Tuning a helical minibinder against a bacterial enzyme

The target is a glutathione-specific gamma-glutamylcyclotransferase from Alphaproteobacteria, and the binder is an 83-residue helical miniprotein. Every structure and outcome here is predicted by computer, and none is measured in the lab.

Target sequence: MPVFIPPQPRQGLARSTPCGFMPRGIYTSQHETTLPVLDRNMLAMGMGMLLARQDDPAIWLSSEAERAASLNAFLKYRPAGDIWVFGYGSLIWNPAIKTMDQCVARLSGWHRSFCLSMTAGRGTAAQPGLALGLDHGGDCLGIAYRIARQDVQSELSILWSREMLLGGYIPKWVEITDQDGHPVANAMTFVIDPSHRNYAGDLSTPAIIRRLATAAGSWGSAADYLFRTLTALRERQIHDAHLEKIGALVTSSLLCAGQV

Starting binder: MTEEEKRRAKRRLNVLRETRILLEKLMEFMEEKNSSPELRREARELYEEVAEVEREAGDDIDEEVLIRLVRATIKLARKVFAE

A model of the two together, with the target as the first chain:
Amino acid sequence: MPVFIPPQPRQGLARSTPCGFMPRGIYTSQHETTLPVLDRNMLAMGMGMLLARQDDPAIWLSSEAERAASLNAFLKYRPAGDIWVFGYGSLIWNPAIKTMDQCVARLSGWHRSFCLSMTAGRGTAAQPGLALGLDHGGDCLGIAYRIARQDVQSELSILWSREMLLGGYIPKWVEITDQDGHPVANAMTFVIDPSHRNYAGDLSTPAIIRRLATAAGSWGSAADYLFRTLTALRERQIHDAHLEKIGALVTSSLLCAGQV
Amino acid sequence: MTEEEKRRAKRRLNVLRETRILLEKLMEFMEEKNSSPELRREARELYEEVAEVEREAGDDIDEEVLIRLVRATIKLARKVFAE
């Protein structure tokens, strides 16, 4: 039995926490039965839009023209040469872009947090989920990916079709360092827009756990998202104590729910 | 028709238009990839249905018809990329 692996049905033991059962199907993202990952071809075709409409028909989506204009404006201020992209969430296990190189990198001044509410993708209008964002303060270890200068337009267009579709992020040029603090590059990343209607930085820990344990949409469950991210961080020797705590609490919530 | 009903209807029509445009892109990709004749026929038939529903919609469309067409488009795309 697991747990997981990014998690399974079984008898919880003593329940120590808020619930008394574990639903079997909610937590099994680690098997072949999961909803498909939104891969490069689906992203490049623009299918994310139709998938989002299935989860929340009323959702506001950026248009392809709006995303293209946003990307073009952002690239006016790009550094010369190859471009680095700093990933802190699903980009670590599903980058979906062509890269030449990668390394563990540190971004100061921003921390990884479940601060974006999702009514599509990893949730629905009826049961919203959460996505990771970079919120102000602290620092973050993640993976920096290098994109060849000739590929920047096409590869960042793929990222925009995914990260800028639902809104809630601001693309930003940032300085990244290695783990010892030595400069590596100016990179781009997506930070949270705290003025966006979907900003969720004020959610309590119990509310975060509940959403992550129960929400699912066309891109899969919120729990699958969490556990794939945790697994990917661990494989890269990145320890995020806050995310590990959330993982343990979500696991406990799922095990408790299944014991009813 | 109330203003809210008009807004919902316009949203449904916009989703239908988006679906047609995505099918055009998918069909261009299928031609480049030389997808199987069966998939190309399925795509053409779906495109023609979406286009006809869009053309005949007037101010609104049946939501269940729209949902079916959106789902069929997603299914087709998955088959194409699995091929």
């Amino acid at each position: 039995m697991p747990v997981f692996i990014p998690p399974q049905p079984r008898q919880g033991l003593a329940r120590s926490t808020p619930c008394g059962f574990m639903p079997r199907g909610i937590y099994t993202s680690q098997h072949e039965t999961t909803l498909p990952v939104l891969d490069r071809n689906m992203l490049a075709m623009g299918m994310g839009m139709l998938l989002a409409r299935q989860d929340d028909p009323a959702i506001w989506l950026s248009s392809e023209a709006e995303r293209a204009a946003s990307l073009n404006a952002f690239l006016k201020y790009r550094p010369a040469g190859d471009i680095w992209v700093f990933g802190y969430g699903s980009l670590i296990w599903n980058p979906a872009i062509k890269t030449m190189d990668q390394c563990v990198a540190r971004l100061s001044g921003w921390h990884r947090s479940f601060c974006l509410s999702m009514t599509a993708g990893r949730g629905t209008a009826a049961q919203p989920g959460l996505a990771l964002g970079l919120d102000h303060g602290g620092d973050c270890l993640g993976i920096a990916y290098r994109i060849a200068r000739q590929d920047v337009q096409s590869e960042l267009s793929i990222l925009w079709s995914r990260e800028m579709l639902l809104g809630g992020y601001i693309p930003k040029w940032v300085e990244i360092t290695d783990q010892d603090g030595h400069p590596v590059a100016n990179a781009m990343t997506f930070v949270i827009d705290p003025s966006h209607r979907n900003y969720a930085g004020d959610l309590s820990t119990p509310a975060i756990i509940r959403r992550l344990a129960t929400a699912a949409g066309s891109w899969g469950s919120a729990a699958d998202y969490l556990f794939r991210t945790l697994t990917a961080l661990r494989e890269r020797q990145i320890h995020d104590a806050h995310l590990e705590k959330i993982g343990a609490l979500v696991t406990s919530s799922l095990l408790c729910a299944g014991q009813v | 028709m109330t203003e809210e009903e008009k807004r919902r209807a316009k949203r449904r029509l916009n989703v239908l238009r988006e679906t047609r445009i995505l099918l055009e892109k998918l069909m261009e990709f299928m031609e480049e990839k030389n997808s199987s004749p069966e998939l190309r026929r399925e795509a053409r038939e779906l495109y023609e249905e979406v286009a006809e529903v869009e053309r005949e919609a007037g101010d609104d469309i049946d939501e269940e018809v729209l949902i079916r067409l959106v789902r069929a488009t997603i299914k087709l795309a998955r088959k194409v990329f699995a091929e």

The starting design lays its first and third helices across a largely helical, methionine-rich patch of the target. Binder Leu22, Phe29, Val70, Ile74, Ala77 and Phe81 cover a greasy surface built around target Met45, Met47 and Leu50. Alongside, binder Glu18 and Lys25 form salt bridges with target Arg53 and Glu64, respectively. Each round makes replacements in the best binder so far, the incumbent, and is judged against it.

1. Arg11Gln and Val15Asp alter the first helix, where Arg11 rests on target Ala58 and Val15 on target Arg53. The variant outperforms the starting design in silico by a wide margin and becomes the incumbent. The binder shifts: Gln11 lies against target Trp60 and hydrogen-bonds to the backbone of target Leu61, while Asp15 meets target Met49 and forms a salt bridge with Arg53. Binder Glu18 and Lys25 also gain hydrogen bonds to the target backbone. Better polar pairing probably helps, though neither replacement can be credited alone.

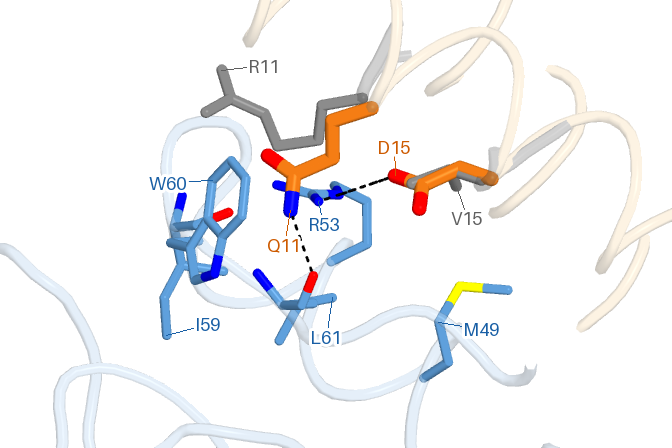
Arg11Gln and Val15Asp, with the old binder laid onto the new pose, old side chains in gray, new ones in orange, and target Met49, Arg53, Trp60 and Leu61 in blue. The close-ups each come from a single predicted structure, whose polar contacts are dashed; only those that persist from model to model count as bonds in the text.

2. Phe29Trp enlarges a ring that touches target Met45, and Ile74Met changes a third-helix residue nestled against target Leu50, Leu51 and Gln54. In silico, the pair underperforms badly. Both positions keep their partners and Met74 adds target Met47, but binder Thr19 and Ile67 lose contacts. The new shapes may disturb the surrounding fit.

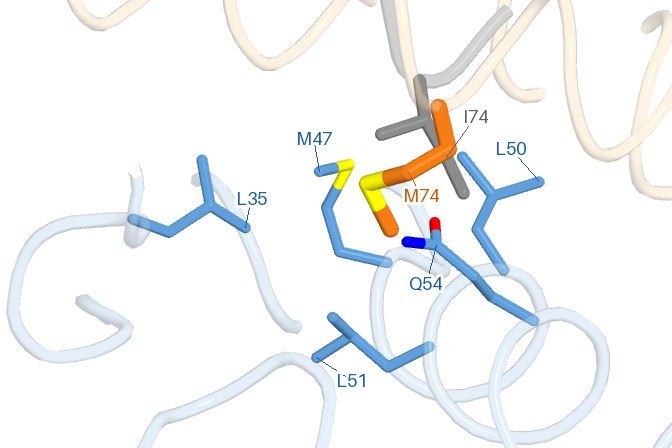
Ile74Met among target Met47, Leu50, Leu51 and Gln54.

3. Gln11Tyr and Lys25Ile replace side chains that hydrogen-bond to the target backbone, at Leu61 and Ala44 respectively. This design greatly underperforms the incumbent in silico. The prediction cannot place it reliably, so there are no new contacts to inspect. Giving up those bonds is a plausible cause.

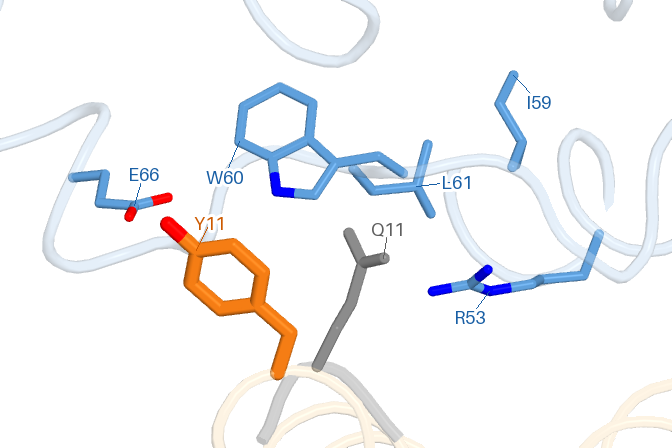
Gln11Tyr with target Arg53, Ile59, Trp60 and Leu61.

4. Gln11His changes the binder's link to target Trp60 and Leu61, while Asp15Met changes its link to target Met49 and Arg53. The result is severe underperformance in silico, with no trustworthy binding arrangement. Methionine cannot form a salt bridge, and histidine may not reproduce glutamine's hydrogen-bonding geometry.

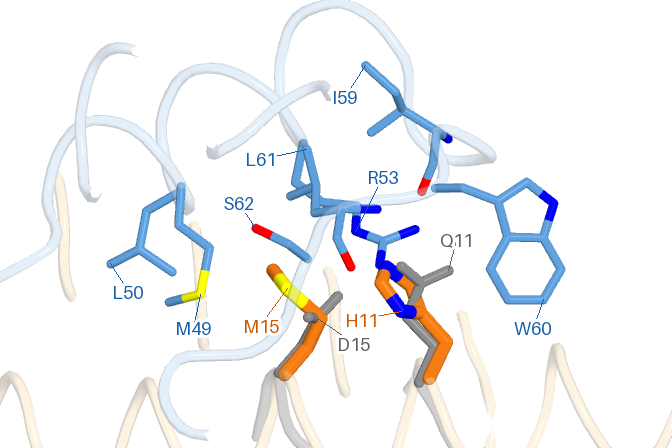
Gln11His and Asp15Met with target Met49, Arg53, Trp60 and Leu61.

5. Asp15Tyr puts a ring in place of the acid paired with target Arg53, and Arg78Ile shortens a residue leaning on target Leu35. Together they underperform heavily in silico. Tyr15 touches target Leu50 and Arg53 and hydrogen-bonds to the backbone of Leu50 and Gln54, while Ile78 meets target Pro36. The binder moves, however, and its Gln11 leaves target Trp60. The new bonds apparently cannot make up for the lost salt bridge and altered seating.

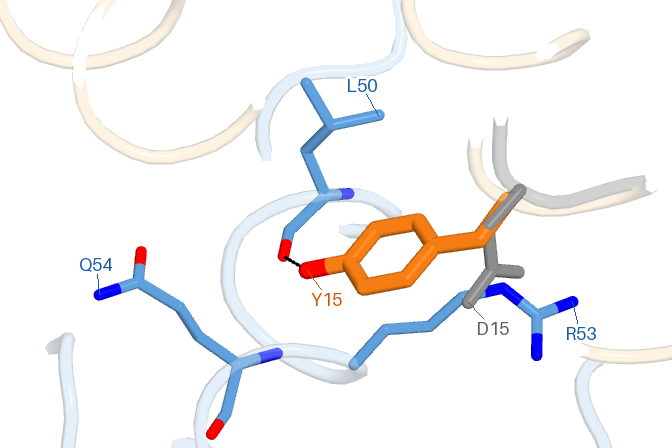
Asp15Tyr near target Leu50, Arg53 and Gln54, with the old binder superposed on the new pose.

6. Ile21Val trims a residue with no lasting target contact, and Leu26Met changes one that sits against target Met45. The variant outperforms the incumbent in silico, so both replacements carry forward. Val21 still has no regular partner and Met26 still touches Met45, so the contacts do not explain the gain.

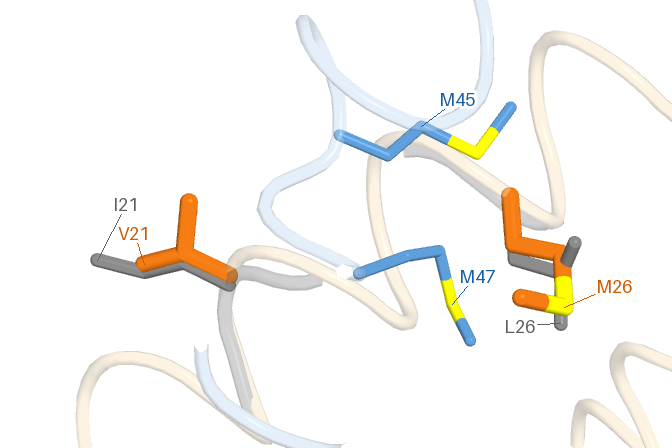
Leu26Met and Ile21Val with target Met45 and Met47.

7. Met26Phe revisits the position beside target Met45, joined by Glu63Tyr, where the glutamate only grazes target Pro57. This combination underperforms in silico. Phe26 keeps the Met45 contact and Tyr63 settles on Pro57, but binder Phe81 loses Met45. A rigid ring at 26 may crowd that shared surface.

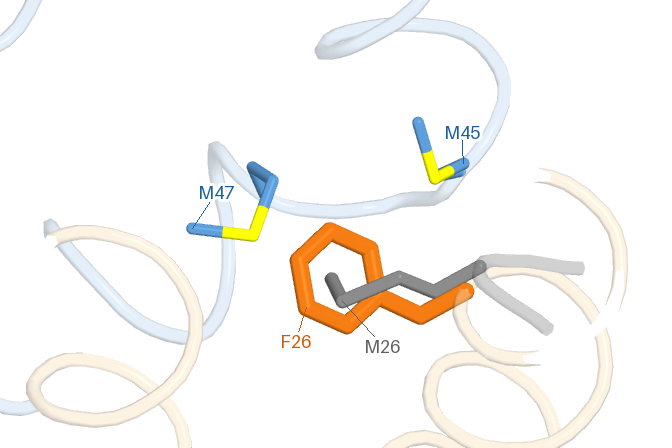
Met26Phe beside target Met45 and Met47.

8. Arg7Leu replaces a residue that skims target Trp60, and Asp15Ile replaces the partner of target Arg53. In silico the design underperforms by a long way, and its placement is uncertain. As in earlier rounds at position 15, the missing negative charge is a reasonable suspect.

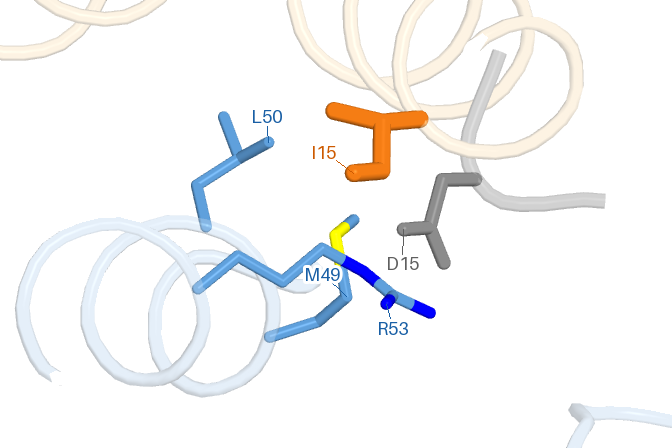
Asp15Ile with target Met49, Leu50 and Arg53.

9. Gln11Val shortens the side chain reaching target Trp60 and Leu61, while Arg78Ala cuts back one now only brushing target Thr34, Leu35 and Gln54. The variant strongly underperforms in silico. Val11 makes only glancing contact with target Arg53 and Trp60, as does Ala78 with Leu35. Valine's side chain cannot hydrogen-bond to Leu61, which probably contributes.

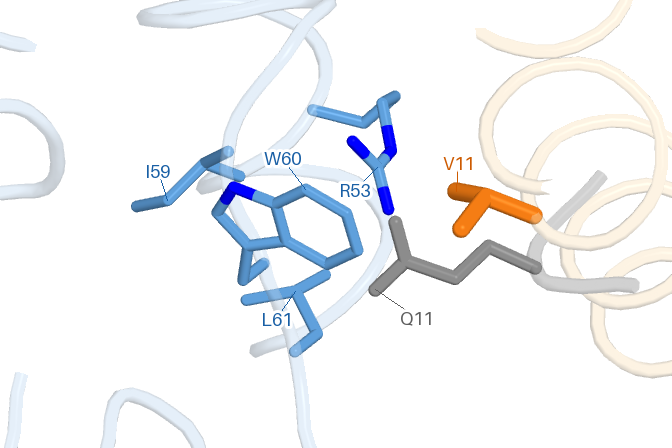
Gln11Val near target Arg53, Ile59, Trp60 and Leu61.

10. Arg8Glu and Asn14Thr change residues in faint contact with target Ala58 and Ser63, respectively. The design roughly matches the incumbent in silico and is not kept. Glu8 finds no consistent partner, and Thr14 sits against Ser63. Binder Arg78 gains a salt bridge to target Glu32 while binder Gln11 slips off target Trp60, so gains and losses may cancel.

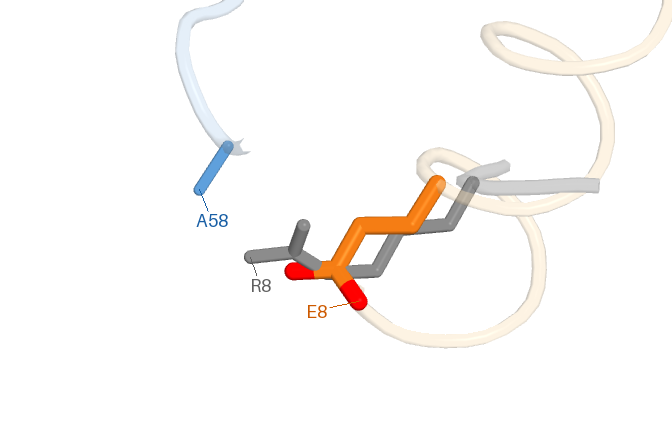
Arg8Glu with target Ala58.

11. Phe29Ile removes a ring beside target Met45, and Ala77Trp adds one beside target Met47. In silico it is about a tie, and the incumbent stays. Ile29 holds on to Met45 and Trp77 spreads over target Met42, Met45 and Met47, but binder Phe81 loses Met42 and Met45. The tryptophan seems to take over surface that was already covered.

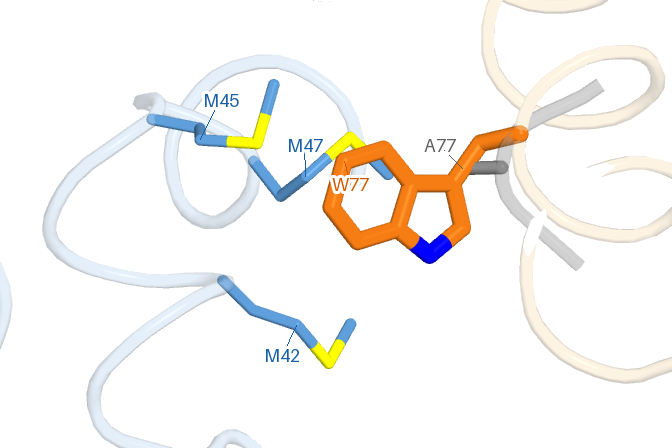
Ala77Trp against target Met42, Met45 and Met47.

12. Gln11Met and Asp15Met replace the residues bonded to target Leu61 and Arg53. The pair underperforms sharply in silico. Met11 hardly reaches the target, Met15 touches Arg53 without a matching charge, and binder Glu18 loses its hydrogen bond to the backbone of target Glu64. Flexible nonpolar chains appear to be poor substitutes for polar ones here.

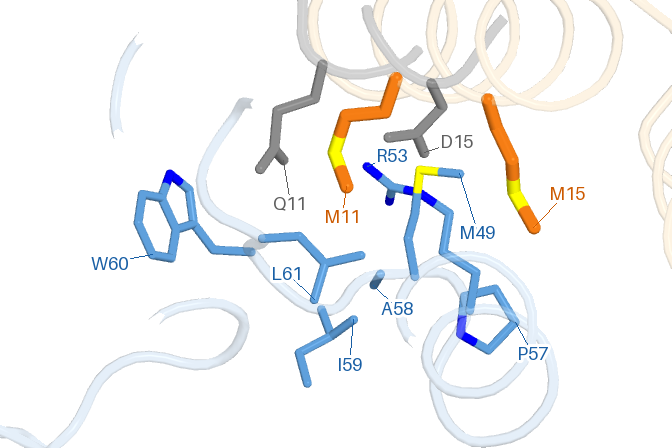
Gln11Met and Asp15Met with target Met49, Arg53 and Pro57 through Leu61.

13. Gln11Leu changes the contact with target Trp60 and Leu61, and Phe29Ile the one with target Met45. Underperformance in silico is large, and no dependable pose emerges. Phe29Ile was tolerated in round 11, albeit alongside Trp77, so losing the glutamine amide is the likelier cause.

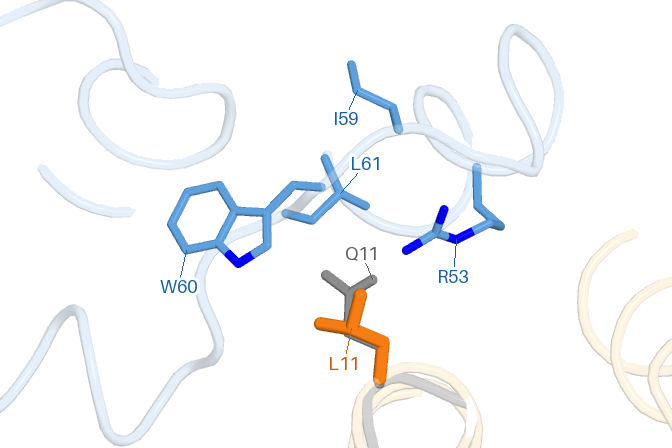
Gln11Leu near target Arg53, Ile59, Trp60 and Leu61, with the variant laid onto the earlier design's pose.

14. Leu22Phe enlarges the residue lying over target Met45, Gly46, Met47 and Leu50, while Ile67Met changes a neighbor of target Arg53 and Pro57. This variant outperforms the incumbent in silico and takes its place. Both residues keep the same partners, though binder Thr73 loses target Leu50. The contacts alone do not explain the gain, but a flat ring may fit well over glycine, which has no side chain, and methionine may adapt more easily than isoleucine.

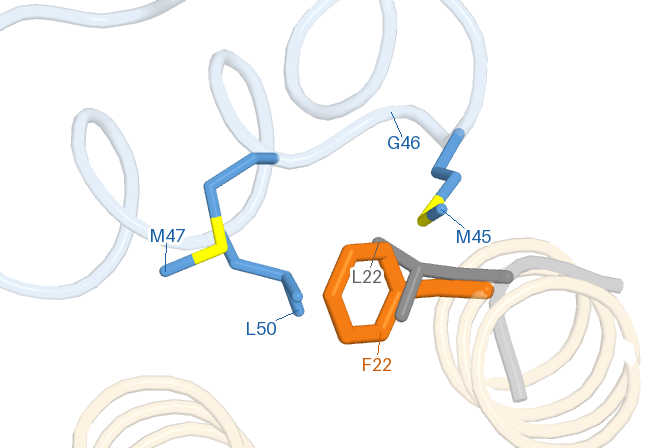
Leu22Phe with target Met45, Gly46, Met47 and Leu50.

15. Asp15Met replaces the acid facing target Arg53, and Ile74Val trims the residue against target Leu50, Leu51 and Gln54. The design underperforms by a wide margin in silico. Val74 retains its partners, while Met15 rests on target Met49 and Arg53. The lost salt bridge is again the likely cost, although looser packing at 74 may add to it.

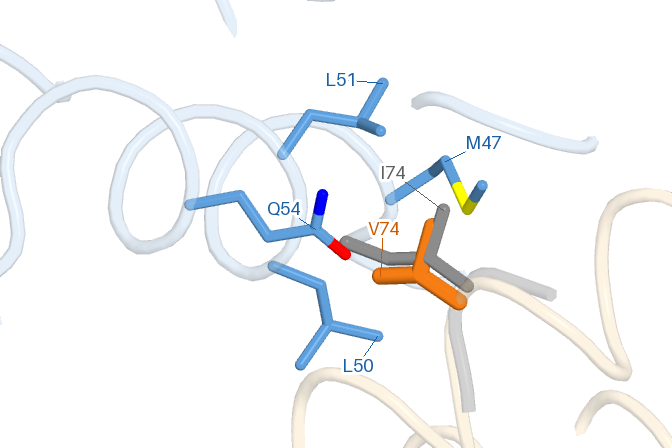
Ile74Val among target Met47, Leu50, Leu51 and Gln54.

The best design overall comes from round 14 and carries Arg11Gln, Val15Asp, Ile21Val, Leu22Phe, Leu26Met and Ile67Met. It far outperforms the start in silico, and its interface is predicted with confidence.

Final binder: MTEEEKRRAKQRLNDLRETRVFLEKMMEFMEEKNSSPELRREARELYEEVAEVEREAGDDIDEEVLMRLVRATIKLARKVFAE

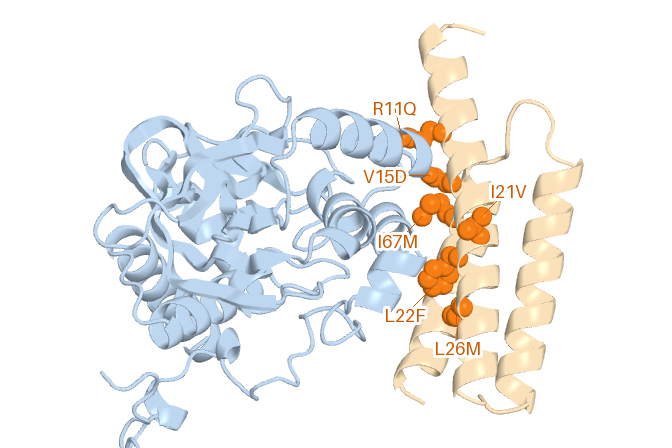
The whole final complex, with the target pale blue, the binder pale orange and side chains that differ from the start as orange spheres.

The predictions favor a binder with polar anchors beside a hydrophobic patch. Position 11 prefers glutamine, which lies on target Trp60 and bonds to the Leu61 backbone. Position 15 prefers aspartate, opposite target Arg53. Every variant that gives up either fares far worse, though each also carries a second replacement. Binder Glu18 and Lys25 add hydrogen bonds to the target backbone at Glu64 and Ala44.

Over the target surface from Met42 to Leu51, the favored design places nonpolar Phe22, Phe29, Val70, Ile74, Ala77 and Phe81, with Met67 toward target Pro57. Extra bulk at binder positions 26, 29 or 77 brings no predicted benefit in the pairs tried. Above all, the predictions argue against trading Gln11 or Asp15 for greasy or aromatic side chains, even ones that make new contacts.